Q: What surface does this 78-residue minibinder cover on its target, an EGF-like domain-containing protein from leotiomyceta?

The target sequence is: MQLSIFTLALVAVSGTQAATHEAAACVSNRVSSPMGGTAWSVSYNWQTTYEVLADATECACNYYKARNKGSEWWNTCPDCTFDGTVCNSPEGHIGGDEMEYYCKELCGAQGSEAD

The starting binder is: HIELEIIVPLPGGTQKVIEIEGDFNRATERRIRRILRQAKREAPPDPDRPVRFEMRTRRSDPDYRRLRRLVRRFERSQ

Backbone model:
């Protein structure tokens, strides 16, 4: 009786998909490709290459820091600080979707990368 | 299994990031060595802006020590 209630209730409820990050950057020219393998082999290693755009990252970091709407942890980033290359949030305010939006829609990048 | 980031400074303040994930076999090692040779050609000749590395490979993985040795050898050569 107690074992089944305890097991089922704890596992089924914890399904949050949101991830927050302490660092993110705006990027361009993201390419992912397999390394190695042959026409008759399906075993691939992966290489991903992208360029971090410092100006776009500063732009996005400033927009995120200035955001004052929303009540979720990732809706605002009061501790967002641009370090010359990357937007940092020591308290982990950076949401991946939010940074992607700032980078692509407001700051002219092709996307974002987060830690 | 390895996870490696190679961060190459470029002229004009841009950084090129190359992430490599998978098995650390002879072909992967050759590819990494080619990437590092290309990185030396692309990076400005500035000792304050070296090619940098982030290794997210587990320290207990047998591949970790081989990869770390390759990385440290390159770091000493720049």
């Amino acid at each position: 009786m107690q074992l089944s209630i305890f097991t089922l209730a704890l596992v089924a409820v914890s399904g949050t998909q949101a991830a927050t990050h302490e660092a993110a950057a705006c990027v361009s020219n993201r390419v992912s490709s397999p390394m190695g393998g042959t026409a008759w082999s399906v075993s691939y290693n992966w290489q991903t290459t992208y360029e971090v755009l410092a100006d776009a990252t500063e732009c996005a970091c400033n927009y995120y820091k200035a955001r004052n709407k929303g009540s979720e942890w990732w809706n605002t980033c009061p501790d967002c600080t641009f370090d010359g290359t990357v937007c940092n949030s020591p308290e982990g305010h950076i949401g991946g979707d939010e940074m992607e939006y700032y980078c692509k829609e407001l700051c002219g990048a092709q996307g974002s990368e987060a830690d | 299994h390895i996870e490696l980031e190679i961060i190459v400074p470029l002229p004009g303040g841009t950084q090129k990031v190359i992430e490599i994930e998978g098995d650390f076999n002879r072909a992967t090692e050759r590819r990494i060595r080619r990437i590092l040779r290309q990185a030396k050609r692309e990076a400005p000749p500035d000792p304050d802006r070296p090619v940098r590395f982030e290794m997210r490979t587990r320290r207990s993985d047998p591949d970790y020590r081989r990869l770390r040795r390759l990385v440290r050898r390159f770091e000493r050569s720049q």

A: It covers an exposed target strand and the neighboring loops. The binder's second strand runs alongside that strand, and its first helix rests nearby. The structures and outcomes here are all computed, so each verdict reflects a prediction and not a measurement. Each design is compared with the reference, the best one so far.

Q: Binder Gly22, in the second strand, only grazes target Asn45. How does Gly22→His alter the interaction?

A: The predicted interaction is greatly diminished. No reliable pose emerges, so contacts cannot explain the loss. This spot may need glycine's small size or flexibility.

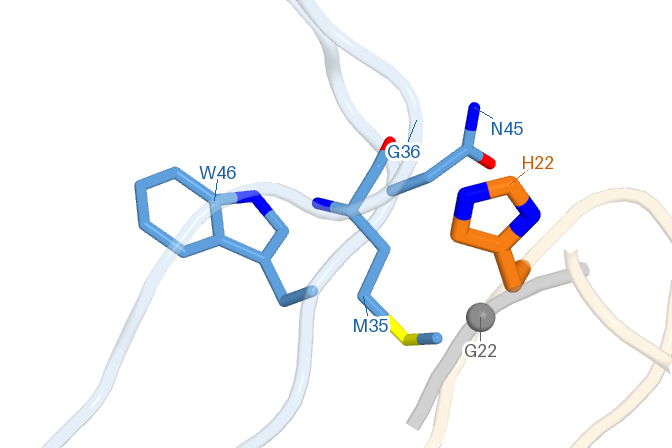
Gly22→His near target Met35, Asn45 and Trp46, with the old side chain gray, the new one orange and target residues blue. In every panel, a dashed line is a polar contact in that particular model; some don't hold up in repeat predictions, and the text doesn't count them.

Q: Binder Lys16, on the same strand, lies against target Thr49. Is Lys16→His a poorer binder than the reference?

A: Yes, it is predicted to be poorer. Histidine only skims target Thr49, Tyr50 and Glu51, probably lacking lysine's flexible reach across the strand pair.

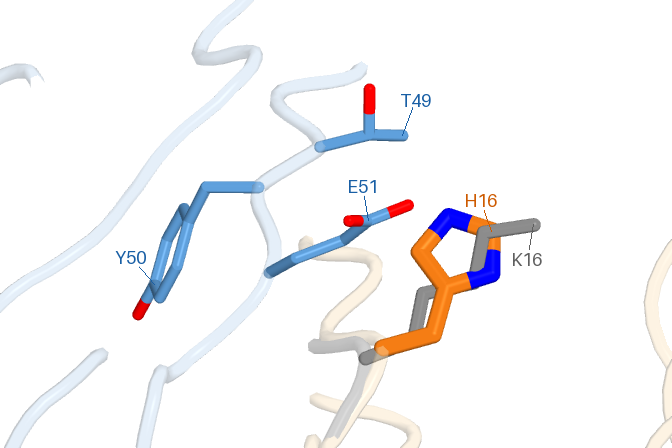
Lys16→His beside target Thr49, Tyr50 and Glu51, with the old binder laid onto the new pose.

Q: Binder Glu19 pairs its backbone with target Thr48, packs against and hydrogen-bonds to Tyr50, and sits near the like-charged Glu113. Suppose Glu19→Pro is introduced: what happens to binding?

A: It is expected to weaken sharply, and no dependable pose is found. Proline lacks a backbone amide hydrogen and fits strands poorly, so it probably disrupts the pairing.

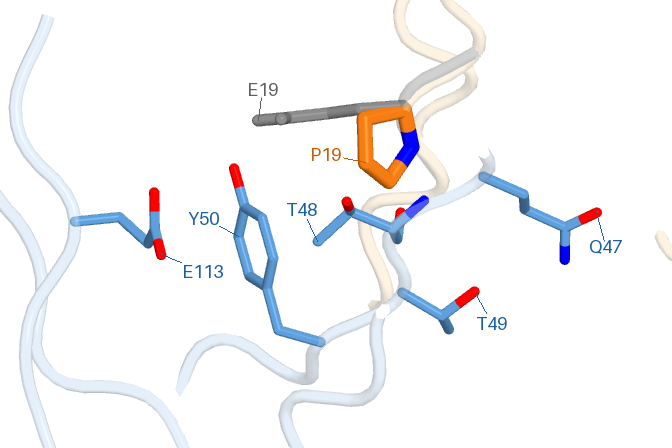
Glu19→Pro laid onto the earlier pose, near target Thr48, Tyr50 and Glu113.

Q: Binder Gly13, in the loop before the second strand, brushes target Ala54. What does Gly13→Asn do to affinity?

A: It raises the predicted affinity, and this design becomes the reference. Asn13 forms a backbone-to-backbone hydrogen bond with target Ala54 and also bonds to Asp55, while binder Gln15 gains packing against target Val52. The polar residue seems to extend the pairing and fasten its end.

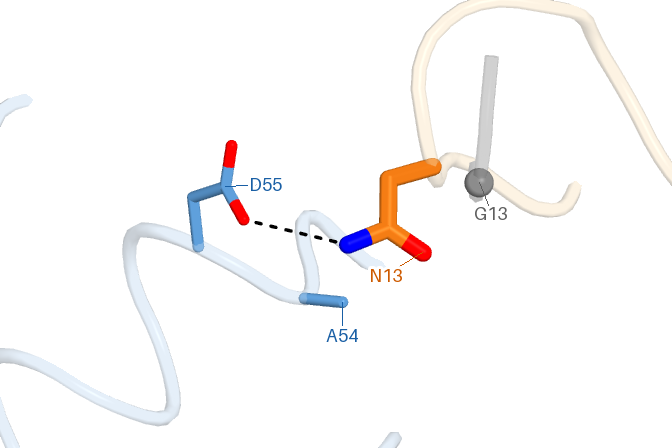
Gly13→Asn with target Ala54 and Asp55.

Q: Binder Ile18, mid-strand, rests on target Gln47. Does Ile18→Leu push affinity up or down?

A: Far down, in the prediction. Leucine makes only glancing contact with target Gln47, Thr48 and Thr49. The two residues are the same size, so shape probably matters: isoleucine branches at its beta carbon, next to the backbone, which suits a strand.

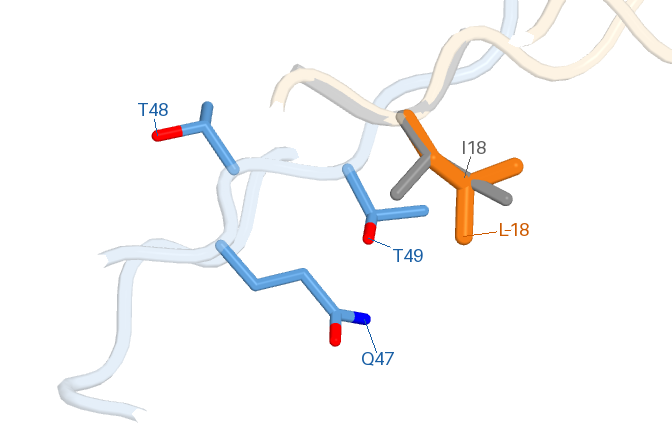
Ile18→Leu with target Gln47, Thr48 and Thr49.

Q: In the reference carrying Asn13, binder Glu19 still pairs with target Thr48, contacts Tyr50 and lies near Glu113. Tell me if Glu19→Pro compromises binding here.

A: Yes, predicted binding is severely compromised, with no trustworthy pose. The added loop bonds apparently cannot offset a break in the middle of the pairing.

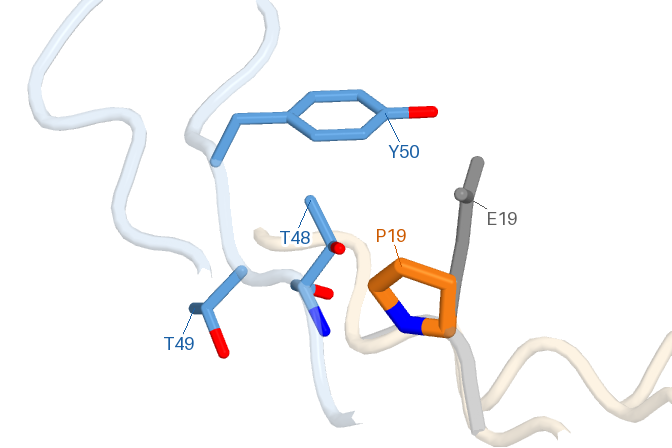
Glu19→Pro laid onto the earlier pose, beside target Thr48, Thr49 and Tyr50.

Q: Binder Thr14, at the start of the strand, lightly touches target Glu51, Val52 and Leu53. How does Thr14→Trp alter the interaction?

A: The modelled interaction is much diminished. Without a reliable pose the cause is uncertain, but a bulky ring may not fit where a small, strand-favoring residue does.

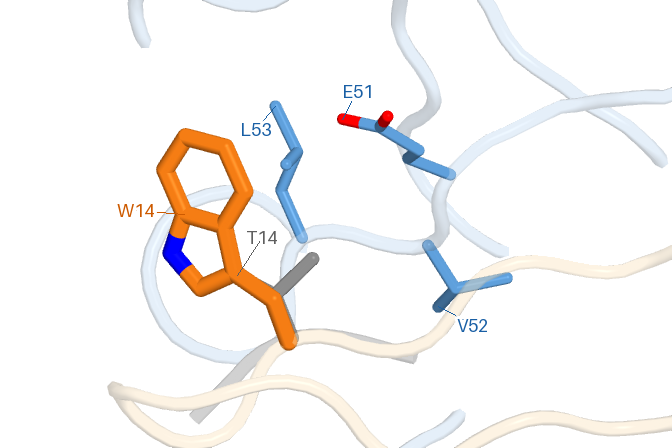
Thr14→Trp laid onto the earlier pose, near target Glu51, Val52 and Leu53.

Q: Binder Arg31, in the first helix, leans on target Met35 and hydrogen-bonds to Gln47. Is Arg31→Tyr a poorer binder than the reference?

A: No, it is predicted to be about equivalent, so Arg31 stays. Tyrosine keeps both contacts and also packs against target Gln47. A large side chain with a polar tip seems sufficient, even without a positive charge.

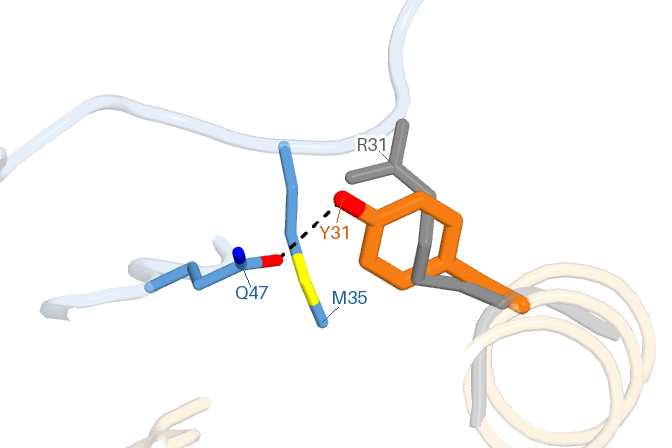
Arg31→Tyr beside target Met35 and Gln47, with the old binder laid onto the new pose.

Q: Binder Glu21, late in the strand, pairs its backbone with target Trp46. What would happen to binding with Glu21→Arg?

A: It is predicted to improve, and Arg21 joins Asn13 in the reference. Arginine makes the same backbone bond, so the contacts do not explain the gain. A positive charge may suit a target that is acidic overall, though no salt bridge appears.

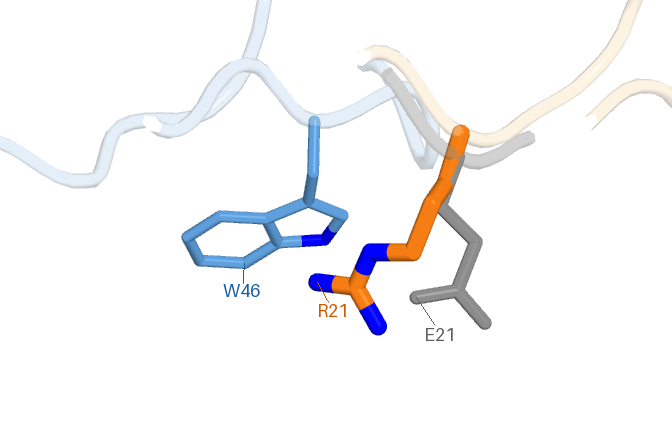
Glu21→Arg with target Trp46.

Q: Binder Ile18 still sits against target Gln47. What does Ile18→Thr do to affinity?

A: Nothing meaningful; computed affinity holds steady and Ile18 remains. Threonine keeps the packing and adds a hydrogen bond to target Thr49. It shares the beta branch that leucine lacks, which suggests that shape counts for more than hydrophobicity here.

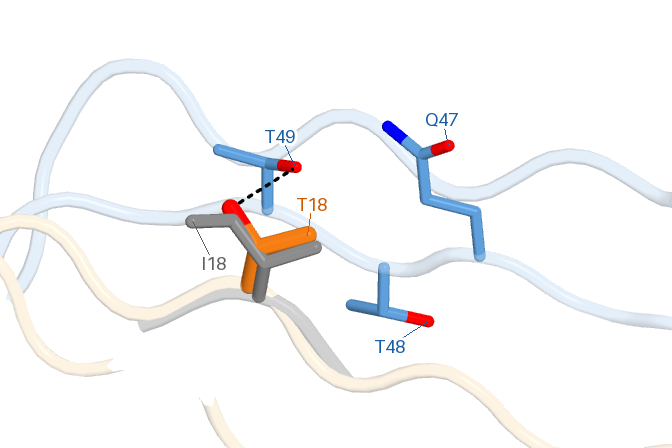
Ile18→Thr with target Gln47, Thr48 and Thr49.

Q: Binder Glu19 now bonds to target Tyr50 and the Thr48 backbone. Does Glu19→Gln move affinity up or down?

A: Neither direction, by the prediction, so Glu19 stays. Glutamine retains those bonds, packs against Tyr50 and bonds to the backbone of target Leu10, while binder Asp23 gains a bond to target Ser43. These extras bring no clear benefit. Intact backbone pairing seems to matter more than charge at this position.

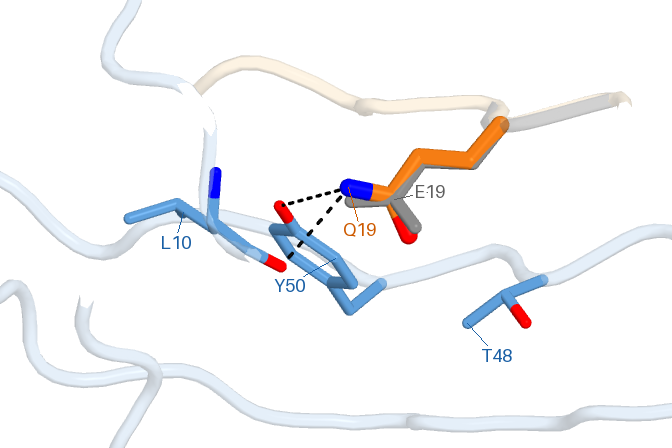
Glu19→Gln beside target Leu10, Thr48 and Tyr50, with the old binder laid onto the new pose.

Q: Binder Gln15, early in the strand, pairs with the backbone of target Val52 and packs against that residue. Does Gln15→Ile compromise binding?

A: Yes, modelled binding suffers badly. The binder takes a different pose, with Ile15 pairing with target Tyr50 and packing against target Ile5 and Tyr50. A strongly hydrophobic side chain here may favor another alignment of the strands.

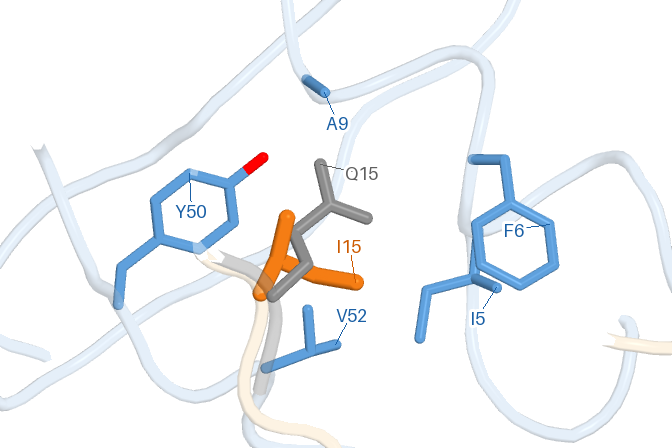
Gln15→Ile near target Ile5, Tyr50 and Val52, with the old binder laid onto the new pose.

Q: Binder Asp23, in the loop after the strand, hydrogen-bonds through its backbone to target Asn45. How does Asp23→His alter the interaction?

A: It leaves the predicted interaction essentially unaltered, and Asp23 is kept. Histidine preserves that bond and adds one to target Ser43. The backbone contact, which either residue supplies, is probably the one that counts.

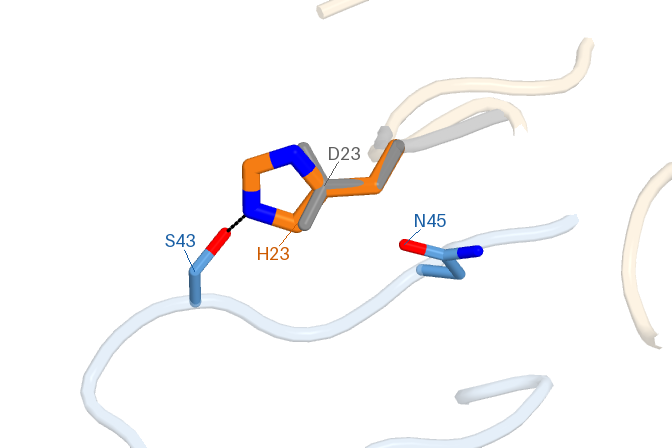
Asp23→His with target Ser43 and Asn45.

Q: Binder Thr14 has only faint contact with target Glu51, Val52 and Leu53. Is Thr14→Met a poorer binder than the reference?

A: Yes, it is predicted to be far poorer. Methionine packs against target Glu51, but the pose shifts and binder Asn13 loses its bonds to target Ala54 and Asp55. Together with the tryptophan result, this suggests that compact threonine helps position the neighboring loop.

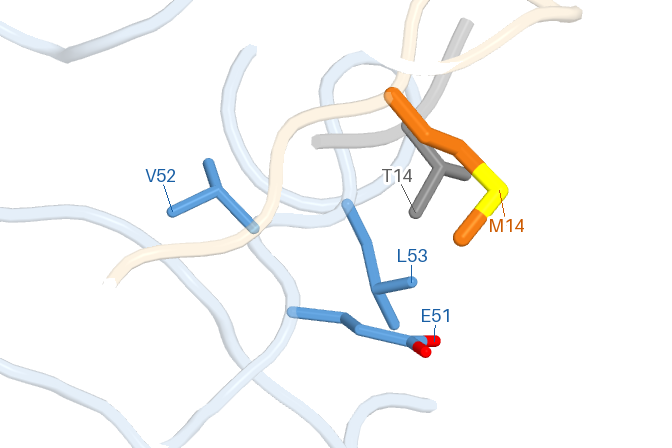
Thr14→Met with target Glu51, Val52 and Leu53.

Q: Binder Lys16 now lies across target Thr49 and Glu51. Suppose Lys16→Thr is introduced: what happens to binding?

A: It is expected to weaken greatly. Threonine scarcely reaches target Thr49, Tyr50 and Glu51, and binder Asn13 loses its hold on target Ala54 and Asp55. As with histidine, the likely problem is losing lysine's length, and perhaps its charge near Glu51.

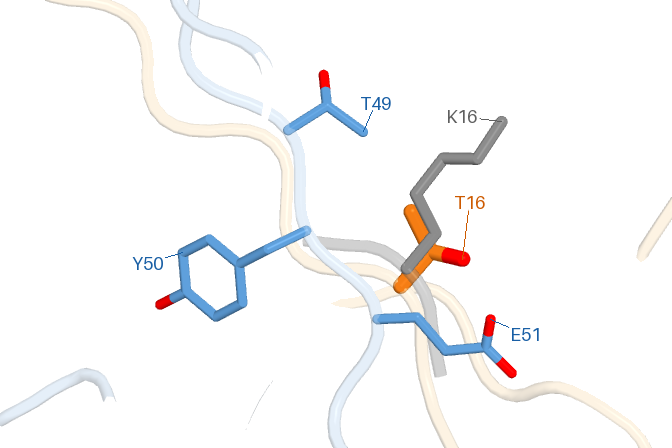
Lys16→Thr with target Thr49, Tyr50 and Glu51.

Q: Binder Gln15 meets target Val52 through both backbone pairing and packing. Tell me if Gln15→Thr compromises binding.

A: It doesn't; it strengthens predicted binding, and this design becomes the reference. Thr15 keeps the backbone bond but gives up the packing, while binder Thr14 settles against target Glu51. Beta branching alone cannot explain this, since isoleucine has it too. Smaller, polar threonine may support the strand without encouraging another pose.

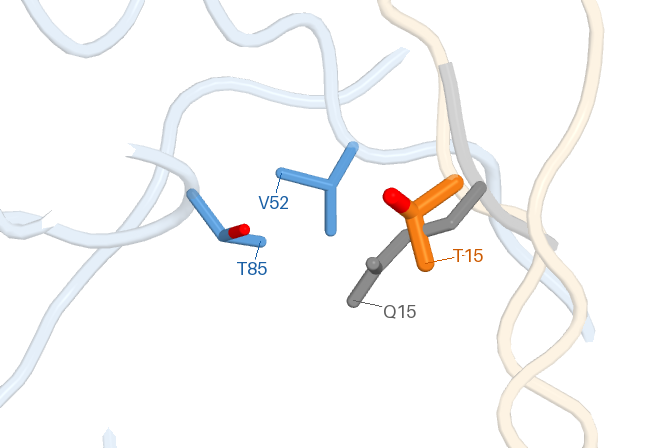
Gln15→Thr with target Val52 and Thr85.

Q: Which design is best overall?

A: The one carrying Gly13→Asn + Gln15→Thr + Glu21→Arg. It is predicted to bind far better than the start, and its interface is modelled with confidence.

Its sequence is: HIELEIIVPLPGNTTKVIEIRGDFNRATERRIRRILRQAKREAPPDPDRPVRFEMRTRRSDPDYRRLRRLVRRFERSQ

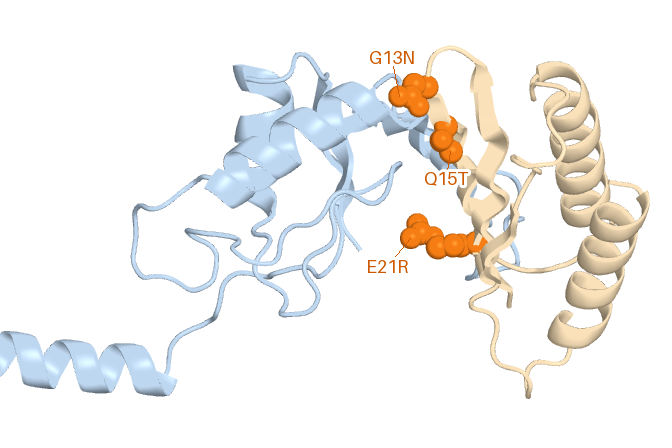
The whole final complex, with the target pale blue, the binder pale orange and the side chains that differ from the start as orange spheres.

Q: What does this target want from a binder?

A: The predictions favor an unbroken partner strand. Binder positions 13, 15, 17, 19 and 21 pair their backbones with target Ala54, Val52, Tyr50, Thr48 and Trp46, respectively. Binder Val17 also packs against target Tyr50, and binder Thr28 bonds to target Asn45, though no change tests either one.

Among the binder side chains tried, they favor asparagine at 13 to reach target Asp55, compact threonines at 14 and 15, long, positive lysine at 16, a beta-branched residue at 18, arginine over glutamate at 21, and glycine at 22. There is room for glutamine at 19, histidine at 23 or tyrosine at 31, but their added contacts give no clear predicted gain.

They disfavor proline at 19, large residues at 14, isoleucine at 15, shorter residues at 16, leucine at 18 and histidine at 22. Even a residue with little direct contact can matter, probably because it helps hold the strands in alignment.